# Side-chain changes at a nanobody interface with uracil phosphoribosyltransferase

The target is uracil phosphoribosyltransferase (upp) from *Aeropyrum pernix*.

Target sequence: MVAAVRVIGGETPLARYVLKVLRDRTTGFPEFRRYVRIAGSILAVYIAGELGWVEEEVETPLGAKAKELAPAGPVYLVGILGASLPMVEGFASMMPEARIALVAARRVEEPGRLKIEVYYSRLPRMFDGPAVVLDPMLATGKTVAEAVRLARDRGASKVVIGSIIASRQGVEYISSLYGDTPIYTLALDPELDENYFIVPGLGDAGDRALGVEP

Starting nanobody, numbered sequentially along the chain: EVQLVESGGGLVQPGGSLRLSCAASHFTFSAYRMSWVRQAPGKGLEWIGRITSGGSTDYNPSLKSLVTISRDNSKNTLYLQMNSLRAEDTATYYCARTYEYDFTIVGKTTEWEEYDLWGQGTTVTVSS

The two are predicted to dock like this:
């Protein structure tokens, strides 16, 4: 079964505008970082529907009462360090009480396979609420899958993935492991190149977001 | 506005017992972990213990025999029962909304707690 994938570029022209800026090779570091943050905020709007909410009554300055919504409990953002930093900030700006967890991973070469090693993490001991795994680029899906595993091993009963661009291969990989994990992405691109970059993609999101020249 | 309000402090004789309460409002109390923390005059903060949303507890080993943390989710209230009080237990007692983290670098893990909401505190004085 293929995981539920929601391609936000088909739902709002703002997502396509953000993609135009991020894909454009001429977009410089400050602007690229700004639009990664904006992409995170857009994802928050769409991913909010996967999170738990309760009604809460409030009193306005006029003394009138209104029923609105509040988070049902803790919400956790899991950032895969590197390019996800501005994306996490953008998401958190829409949900300021969300708690931030961090994972740093590196590729470890082994014959015949790609292995991911998590060498730094800051994780809740228990996820007492939904977890949103954020990575700008869902390429092979291996690092994201490791973050999903870590959250689930720590009790997360609901995990949602947010990315700016996902590859078809990465989506299929996540579906093979976590078919019940929804994926929200601004764009779904058809392929990876020989270096595992998404094509057409946007290049190296980490280099472009963090001010490291190619 | 989300709030935590402690009550039940006061003067107690050595060897006595006291039950502190912490009333929560404007958030879904039952979904959150909670802690008690104290600060003796002129000292730093000392962790007393925590309770999960489901009622499981964990305590500072040095205080474990003297304290019991409980919660009543239907009343949005956290409790601290203290027994066999001594002069050194004189402190301001705080309840706090709690998140627990593991911080891991290359296989070495350090446990952290974070508190994003605090009460105003209630003062307990243990004196003859």
């Amino acid at each position: 079964m293929v995981a539920a994938v929601r391609v936000i570029g088909g739902e709002t022209p703002l997502a396509r505008y953000v993609l135009k800026v991020l894909r454009d090779r001429t977009t410089g570091f400050p602007e690229f970082r700004r639009y990664v943050r904006i992409a995170g905020s857009i994802l928050a709007v769409y991913i909010a529907g996967e999170l738990g909410w309760v009604e809460e009554e409030v009193e306005t300055p006029l003394g009138a009462k209104a029923k609105e919504l509040a988070p049902a409990g803790p919400v956790y953002l899991v950032g895969i360090l590197g390019a996800s930093l501005p994306m996490v900030e953008g998401f958190a700006s829409m949900m300021p009480e969300a708690r931030i967890a961090l994972v740093a991973a590196r590729r470890v070469e082994e014959p015949g396979r790609l292995k991911i090693e998590v060498y730094y993490s800051r994780l809740p001991r228990m996820f007492d609420g939904p977890a949103v795994v954020l990575d700008p680029m869902l390429a092979t899906g291996k690092t994201v899958a490791e973050a999903v595993r870590l959250a689930r091993d720590r009790g997360a009963s609901k995990v949602v993935i947010g990315s700016i661009i996902a590859s078809r291969q990465g989506v299929e990989y996540i579906s093979s492991l976590y078919g019940d994990t929804p994926i929200y992405t601004l764009a779904l691109d058809p392929e990876l190149d020989e270096n595992y970059f998404i094509v057409p993609g946007l290049g190296d999101a980490g280099d472009r977001a963090l001010g490291v020249e190619p | 506005e989300v709030q935590l309000v402690e009550s039940g402090g006061g003067l107690v004789q050595p060897g006595g017992s006291l039950r502190l309460s912490c009333a929560a409002s404007h958030f879904t109390f039952s979904a959150y972990r909670m802690s008690w923390v104290r600060q003796a005059p002129g000292k730093g903060l000392e962790w007393i213990g925590r309770i999960t949303s489901g009622g499981s507890t964990d305590y500072n080993p040095s205080l474990k025999s003297l304290v019991t943390i409980s919660r009543d989710n239907s009343k949005n209230t956290l409790y601290l029962q203290m027994n066999s009080l001594r002069a050194e237990d004189t402190a301001t007692y705080y309840c706090a909304r709690t998140y627990e983290y593991d911080f891991t670098i290359v296989g070495k893990t350090t446990e952290w707690e974070e508190y994003d909401l605090w009460g105003q505190g209630t003062t307990v004085t243990v004196s003859s």

All structures and binding outcomes described here are computed predictions, not measurements.

## CDR3 against the target's tyrosines

The first candidate, I105S, changes a CDR3 isoleucine that rests against target Y120. Relative to the parent, here the starting nanobody, I105S is predicted to bind worse, though with some doubt. The serine only grazes target Y119 and Y120, and binder R97 loses its salt bridge to target E97. A small polar side chain is probably a poor cover for an aromatic ring.

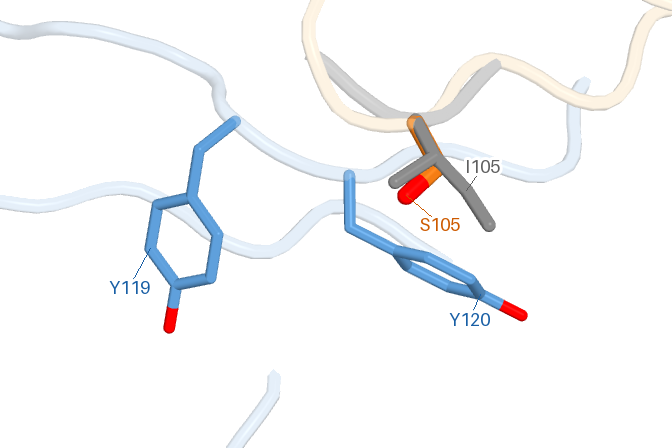
I105S beside target Y119 and Y120, with the old side chain in gray, the new one in orange and target residues in blue. The close-ups each come from a single predicted structure, whose polar contacts are dashed; only those that persist from model to model count as bonds in the text.

Y99G removes a CDR3 ring that lies against target P74, Y76 and R99. The variant is predicted to bind far less avidly than the parent. No reliable pose emerges, so the reason can only be inferred: glycine gives up all of that packing and may also loosen the loop.

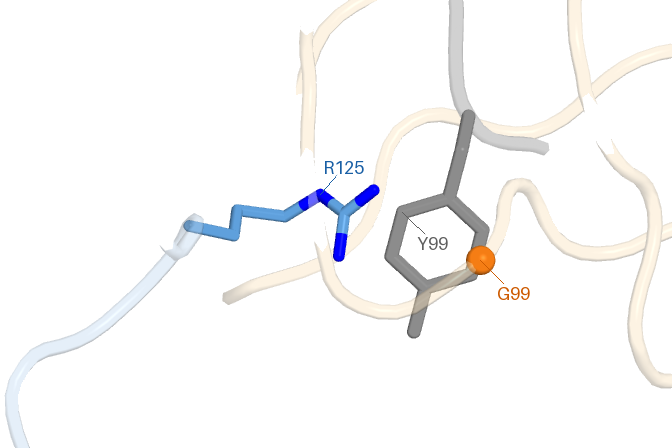
Y99G with target R125, the old binder superimposed on the new pose.

I105L returns to the isoleucine on target Y120 and substitutes its isomer. The predicted outcome is a tighter binder, which becomes the parent. Leucine keeps the Y120 contact, and binder R50 no longer sits near the like charge of target R125. Taken with the serine result, this suggests a preference for a hydrophobic side chain, with leucine's shape perhaps fitting better.

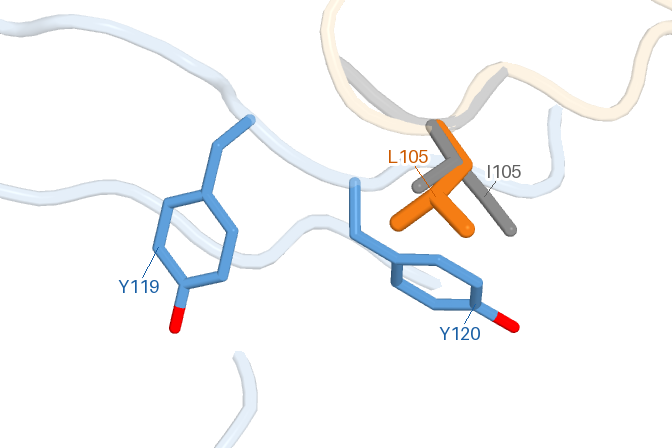
I105L beside target Y119 and Y120.

Y99Q puts a flexible amide in place of the tyrosine, which in this parent contacts target P74 and R99. Relative to the parent, Y99Q is expected to bind far worse. The binder again cannot be placed with confidence. Since neither glycine nor glutamine serves, the broad aromatic ring is probably what matters.

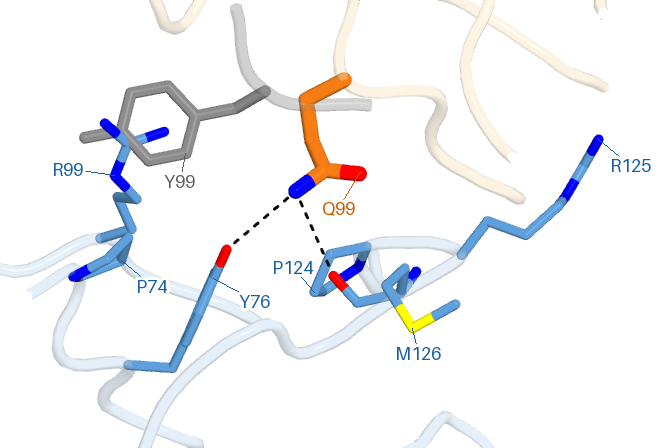
Y99Q with target P74, Y76, R99, P124, R125 and M126.

## The surface around target E97 and R99

L117W enlarges a residue at the end of CDR3 that has no stable contact with the target. The variant is predicted to bind about as well as the parent and is not retained. Tryptophan just brushes target E97, while target R99 loses a hydrogen bond from binder Y101 and a salt bridge from binder D116. Bulk alone appears to add little here.

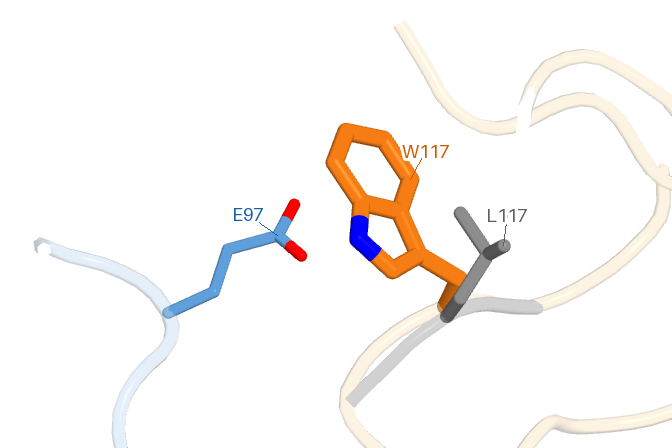
L117W beside target E97.

Y101T changes a CDR3 tyrosine that hydrogen-bonds to target R99, lies along target R122, L123 and P124, and bonds through its backbone to target R125. The computed outcome is a far looser binder than the parent. There is no dependable pose to inspect, but threonine is presumably too short to span the surface that the ring covers.

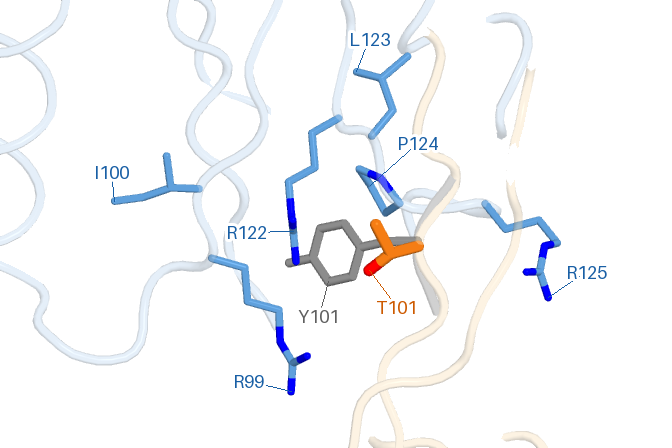
Y101T with target R99, I100 and R122 through R125.

L117Y places a phenol ring where the parent's leucine makes no lasting contact. Relative to the parent, L117Y is predicted to bind better, and it is carried forward. The tyrosine both rests on target E97 and hydrogen-bonds to it, although the bridge from binder D116 to target R99 is again lost. A hydroxyl well placed for the carboxylate may be what distinguishes it from tryptophan.

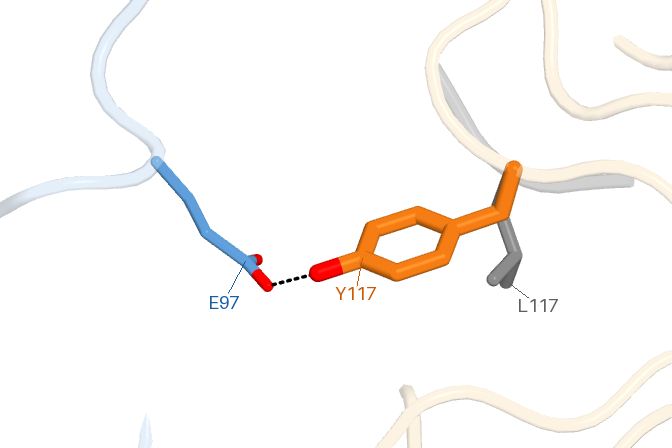
L117Y beside target E97.

## Along the target strand from Y119 to P124

T104Y changes a CDR3 threonine whose backbone pairs with that of target S121. The variant is expected to bind less avidly than the parent. The pairing survives and the ring gains contact with target Y119 and Y120, but binder V106 loses its backbone bond to target Y119, and binder Y101 trades its bond to target R99 for one to the backbone of target I100. The ring may pull the loop out of alignment with the strand, costing more than its packing returns.

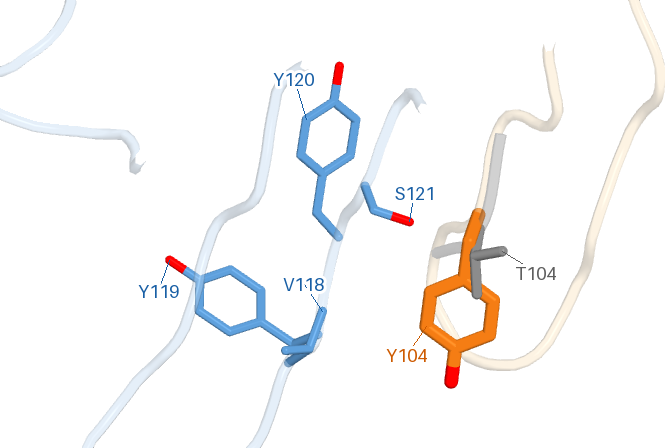
T104Y with target V118, Y119, Y120 and S121.

Y101F removes only the hydroxyl from the tyrosine that bonds to target R99 and covers target R122 through P124. The prediction is a looser binder than the parent. Phenylalanine keeps that packing and also reaches target Y76 and A101, but the bond to R99 is gone. For a ring of this size, the hydroxyl seems to be worth more than the added contacts.

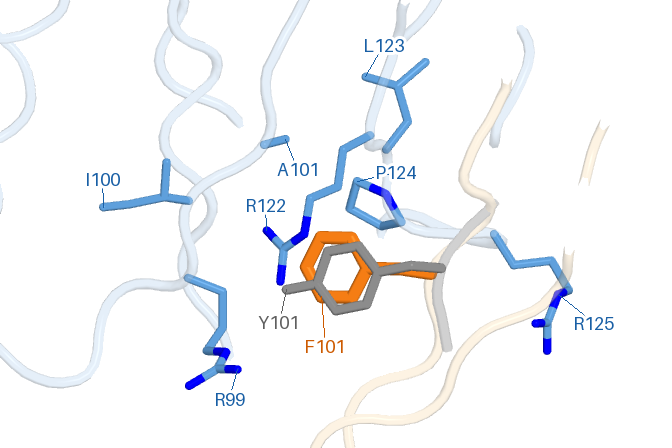
Y101F with target R99 through A101 and R122 through R125.

Y101W offers a larger ring to the same site between target R99 and the strand. Relative to the parent, Y101W is modelled to bind better, and it becomes the new parent. Tryptophan retains the strand contacts and spreads across target R99, I100 and A101. Elsewhere, binder D116 regains its bridge to target R99, while binder E114 loses one to target R122. Tryptophan also lacks the hydrogen bond to R99, so its wider surface probably compensates as phenylalanine's cannot.

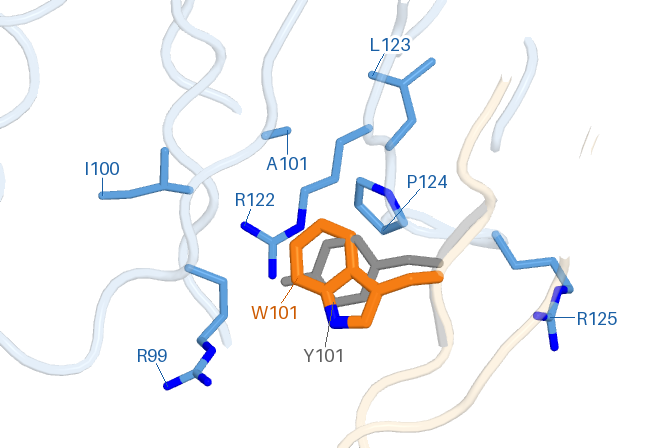
Y101W with target R99 through A101 and R122 through R125.

## CDR3 and the target's arginines

E100M/V106Q changes two CDR3 residues. Binder E100 meets target R125 through a salt bridge, packing and a backbone bond, while binder V106 pairs its backbone with target Y119. The variant is predicted to bind about as well as the parent, which stays in place. Both backbone bonds persist and methionine still lies against R125, though the salt bridge is lost. These positions may act mainly through their backbones, but opposing effects of the two changes could also cancel.

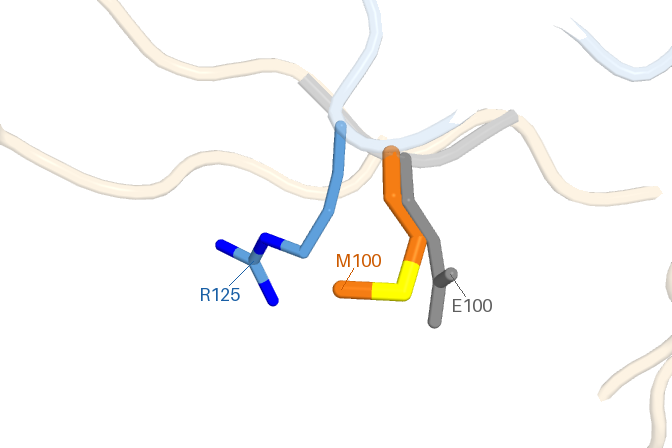
E100M beside target R125.

D116S removes the CDR3 carboxylate that forms a salt bridge with target R99. The modelled outcome is a far looser binder than the parent, with no trustworthy pose. Lost charge pairing may contribute, yet the same bridge disappears with L117W and L117Y without a net penalty. The contacts therefore do not fully explain the result, and the aspartate may also support the loop's shape.

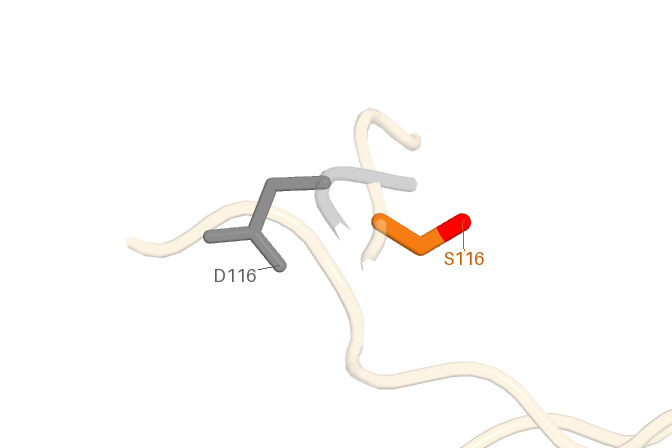
D116S, with the old binder superimposed on the new pose and no target residue near enough to draw.

F103T/V106E replaces a CDR3 phenylalanine, which in this parent leans on target R122, and the valine paired with target Y119. Relative to the parent, F103T/V106E is predicted to bind better, and both changes are kept. Binder T103 sits against target Y120. Binder E106 preserves the backbone bond and adds a salt bridge to target R106, despite the nearby like charge of target E117. In CDR1, Y32 gains a hydrogen bond to the backbone of target G73. The new charge pair is a plausible contributor, but neither change is tested alone.

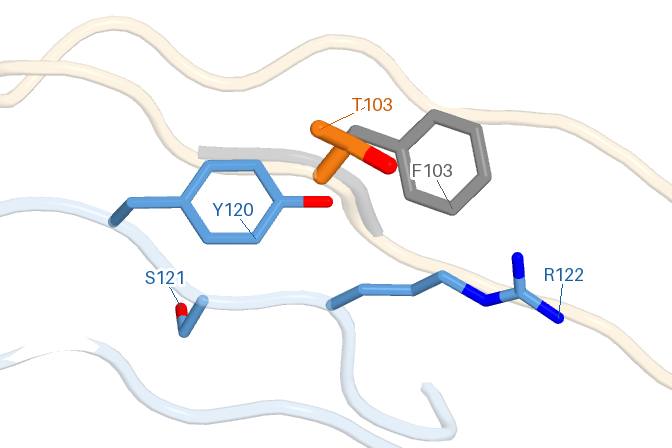
F103T with target Y120, S121 and R122.

D102Y changes a CDR3 aspartate that pairs its backbone with target L123 and forms salt bridges with two target arginines, R125 in a loop and R154 in a helix. The variant is expected to bind less avidly than the parent. Tyrosine keeps the backbone bond, touches both arginines and hydrogen-bonds to R125, but both salt bridges vanish, as does the backbone bond from binder W101 to target R125. A neutral ring apparently cannot replace a negative charge between two positive ones.

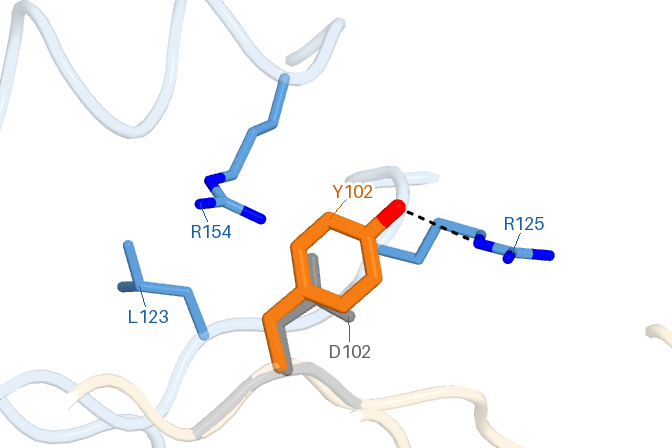
D102Y with target L123, R125 and R154.

H26V/D102I changes the same bridging aspartate together with a CDR1 histidine that only skims target E56. The predicted outcome is a looser binder than the parent. Valine makes no stable contact, and isoleucine lies against target R125 and R154 without balancing their charge. Binder R33 and R50 now sit near target R125, and binder W101 again loses its backbone bond. The effects cannot be separated, although D102Y points to the missing carboxylate as a likely cause.

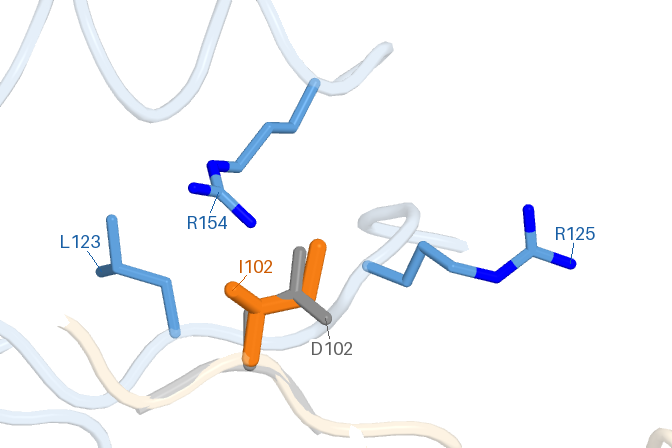
D102I with target L123, R125 and R154.

## The interface as a whole

The best design is Y101W/F103T/I105L/V106E/L117Y. It is predicted to bind far better than the starting nanobody, and its interface is modelled with confidence.

Its sequence: EVQLVESGGGLVQPGGSLRLSCAASHFTFSAYRMSWVRQAPGKGLEWIGRITSGGSTDYNPSLKSLVTISRDNSKNTLYLQMNSLRAEDTATYYCARTYEWDTTLEGKTTEWEEYDYWGQGTTVTVSS

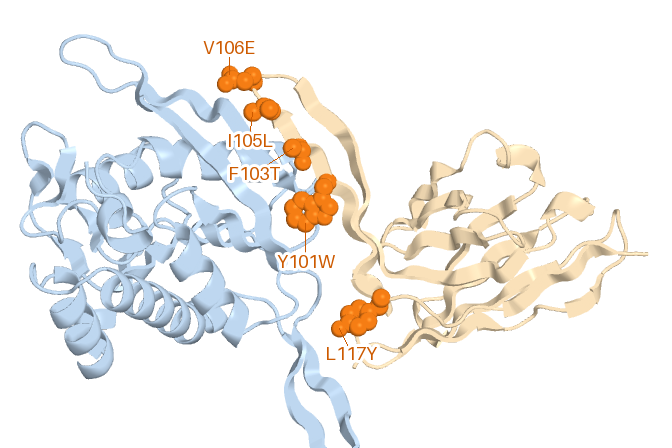
The whole final complex, with the target in pale blue, the binder in pale orange and side chains that differ from the start as orange spheres.

The predictions favor a binder whose CDR3 runs along the target from Y119 to R125, held by backbone bonds from binder positions 100, 102, 104 and 106. Aromatic residues appear to anchor this loop, with tyrosine at 99 and, best of those tried, tryptophan at 101. Leucine is preferred at 105, against target Y120, and tyrosine at 117, where it can hydrogen-bond to target E97.

This arginine-rich surface also favors acidic partners: aspartate at binder 102 for target R125 and R154, aspartate at 116 near target R99, and glutamate at 106 when accompanied by threonine at 103. Not every salt bridge seems essential, as E100M/V106Q suggests. The predictions argue against removing the ring at binder 99 or 101, using phenylalanine at 101, neutralizing 102 or 116, placing a bulky ring at 104 and, less certainly, putting a small polar residue at 105.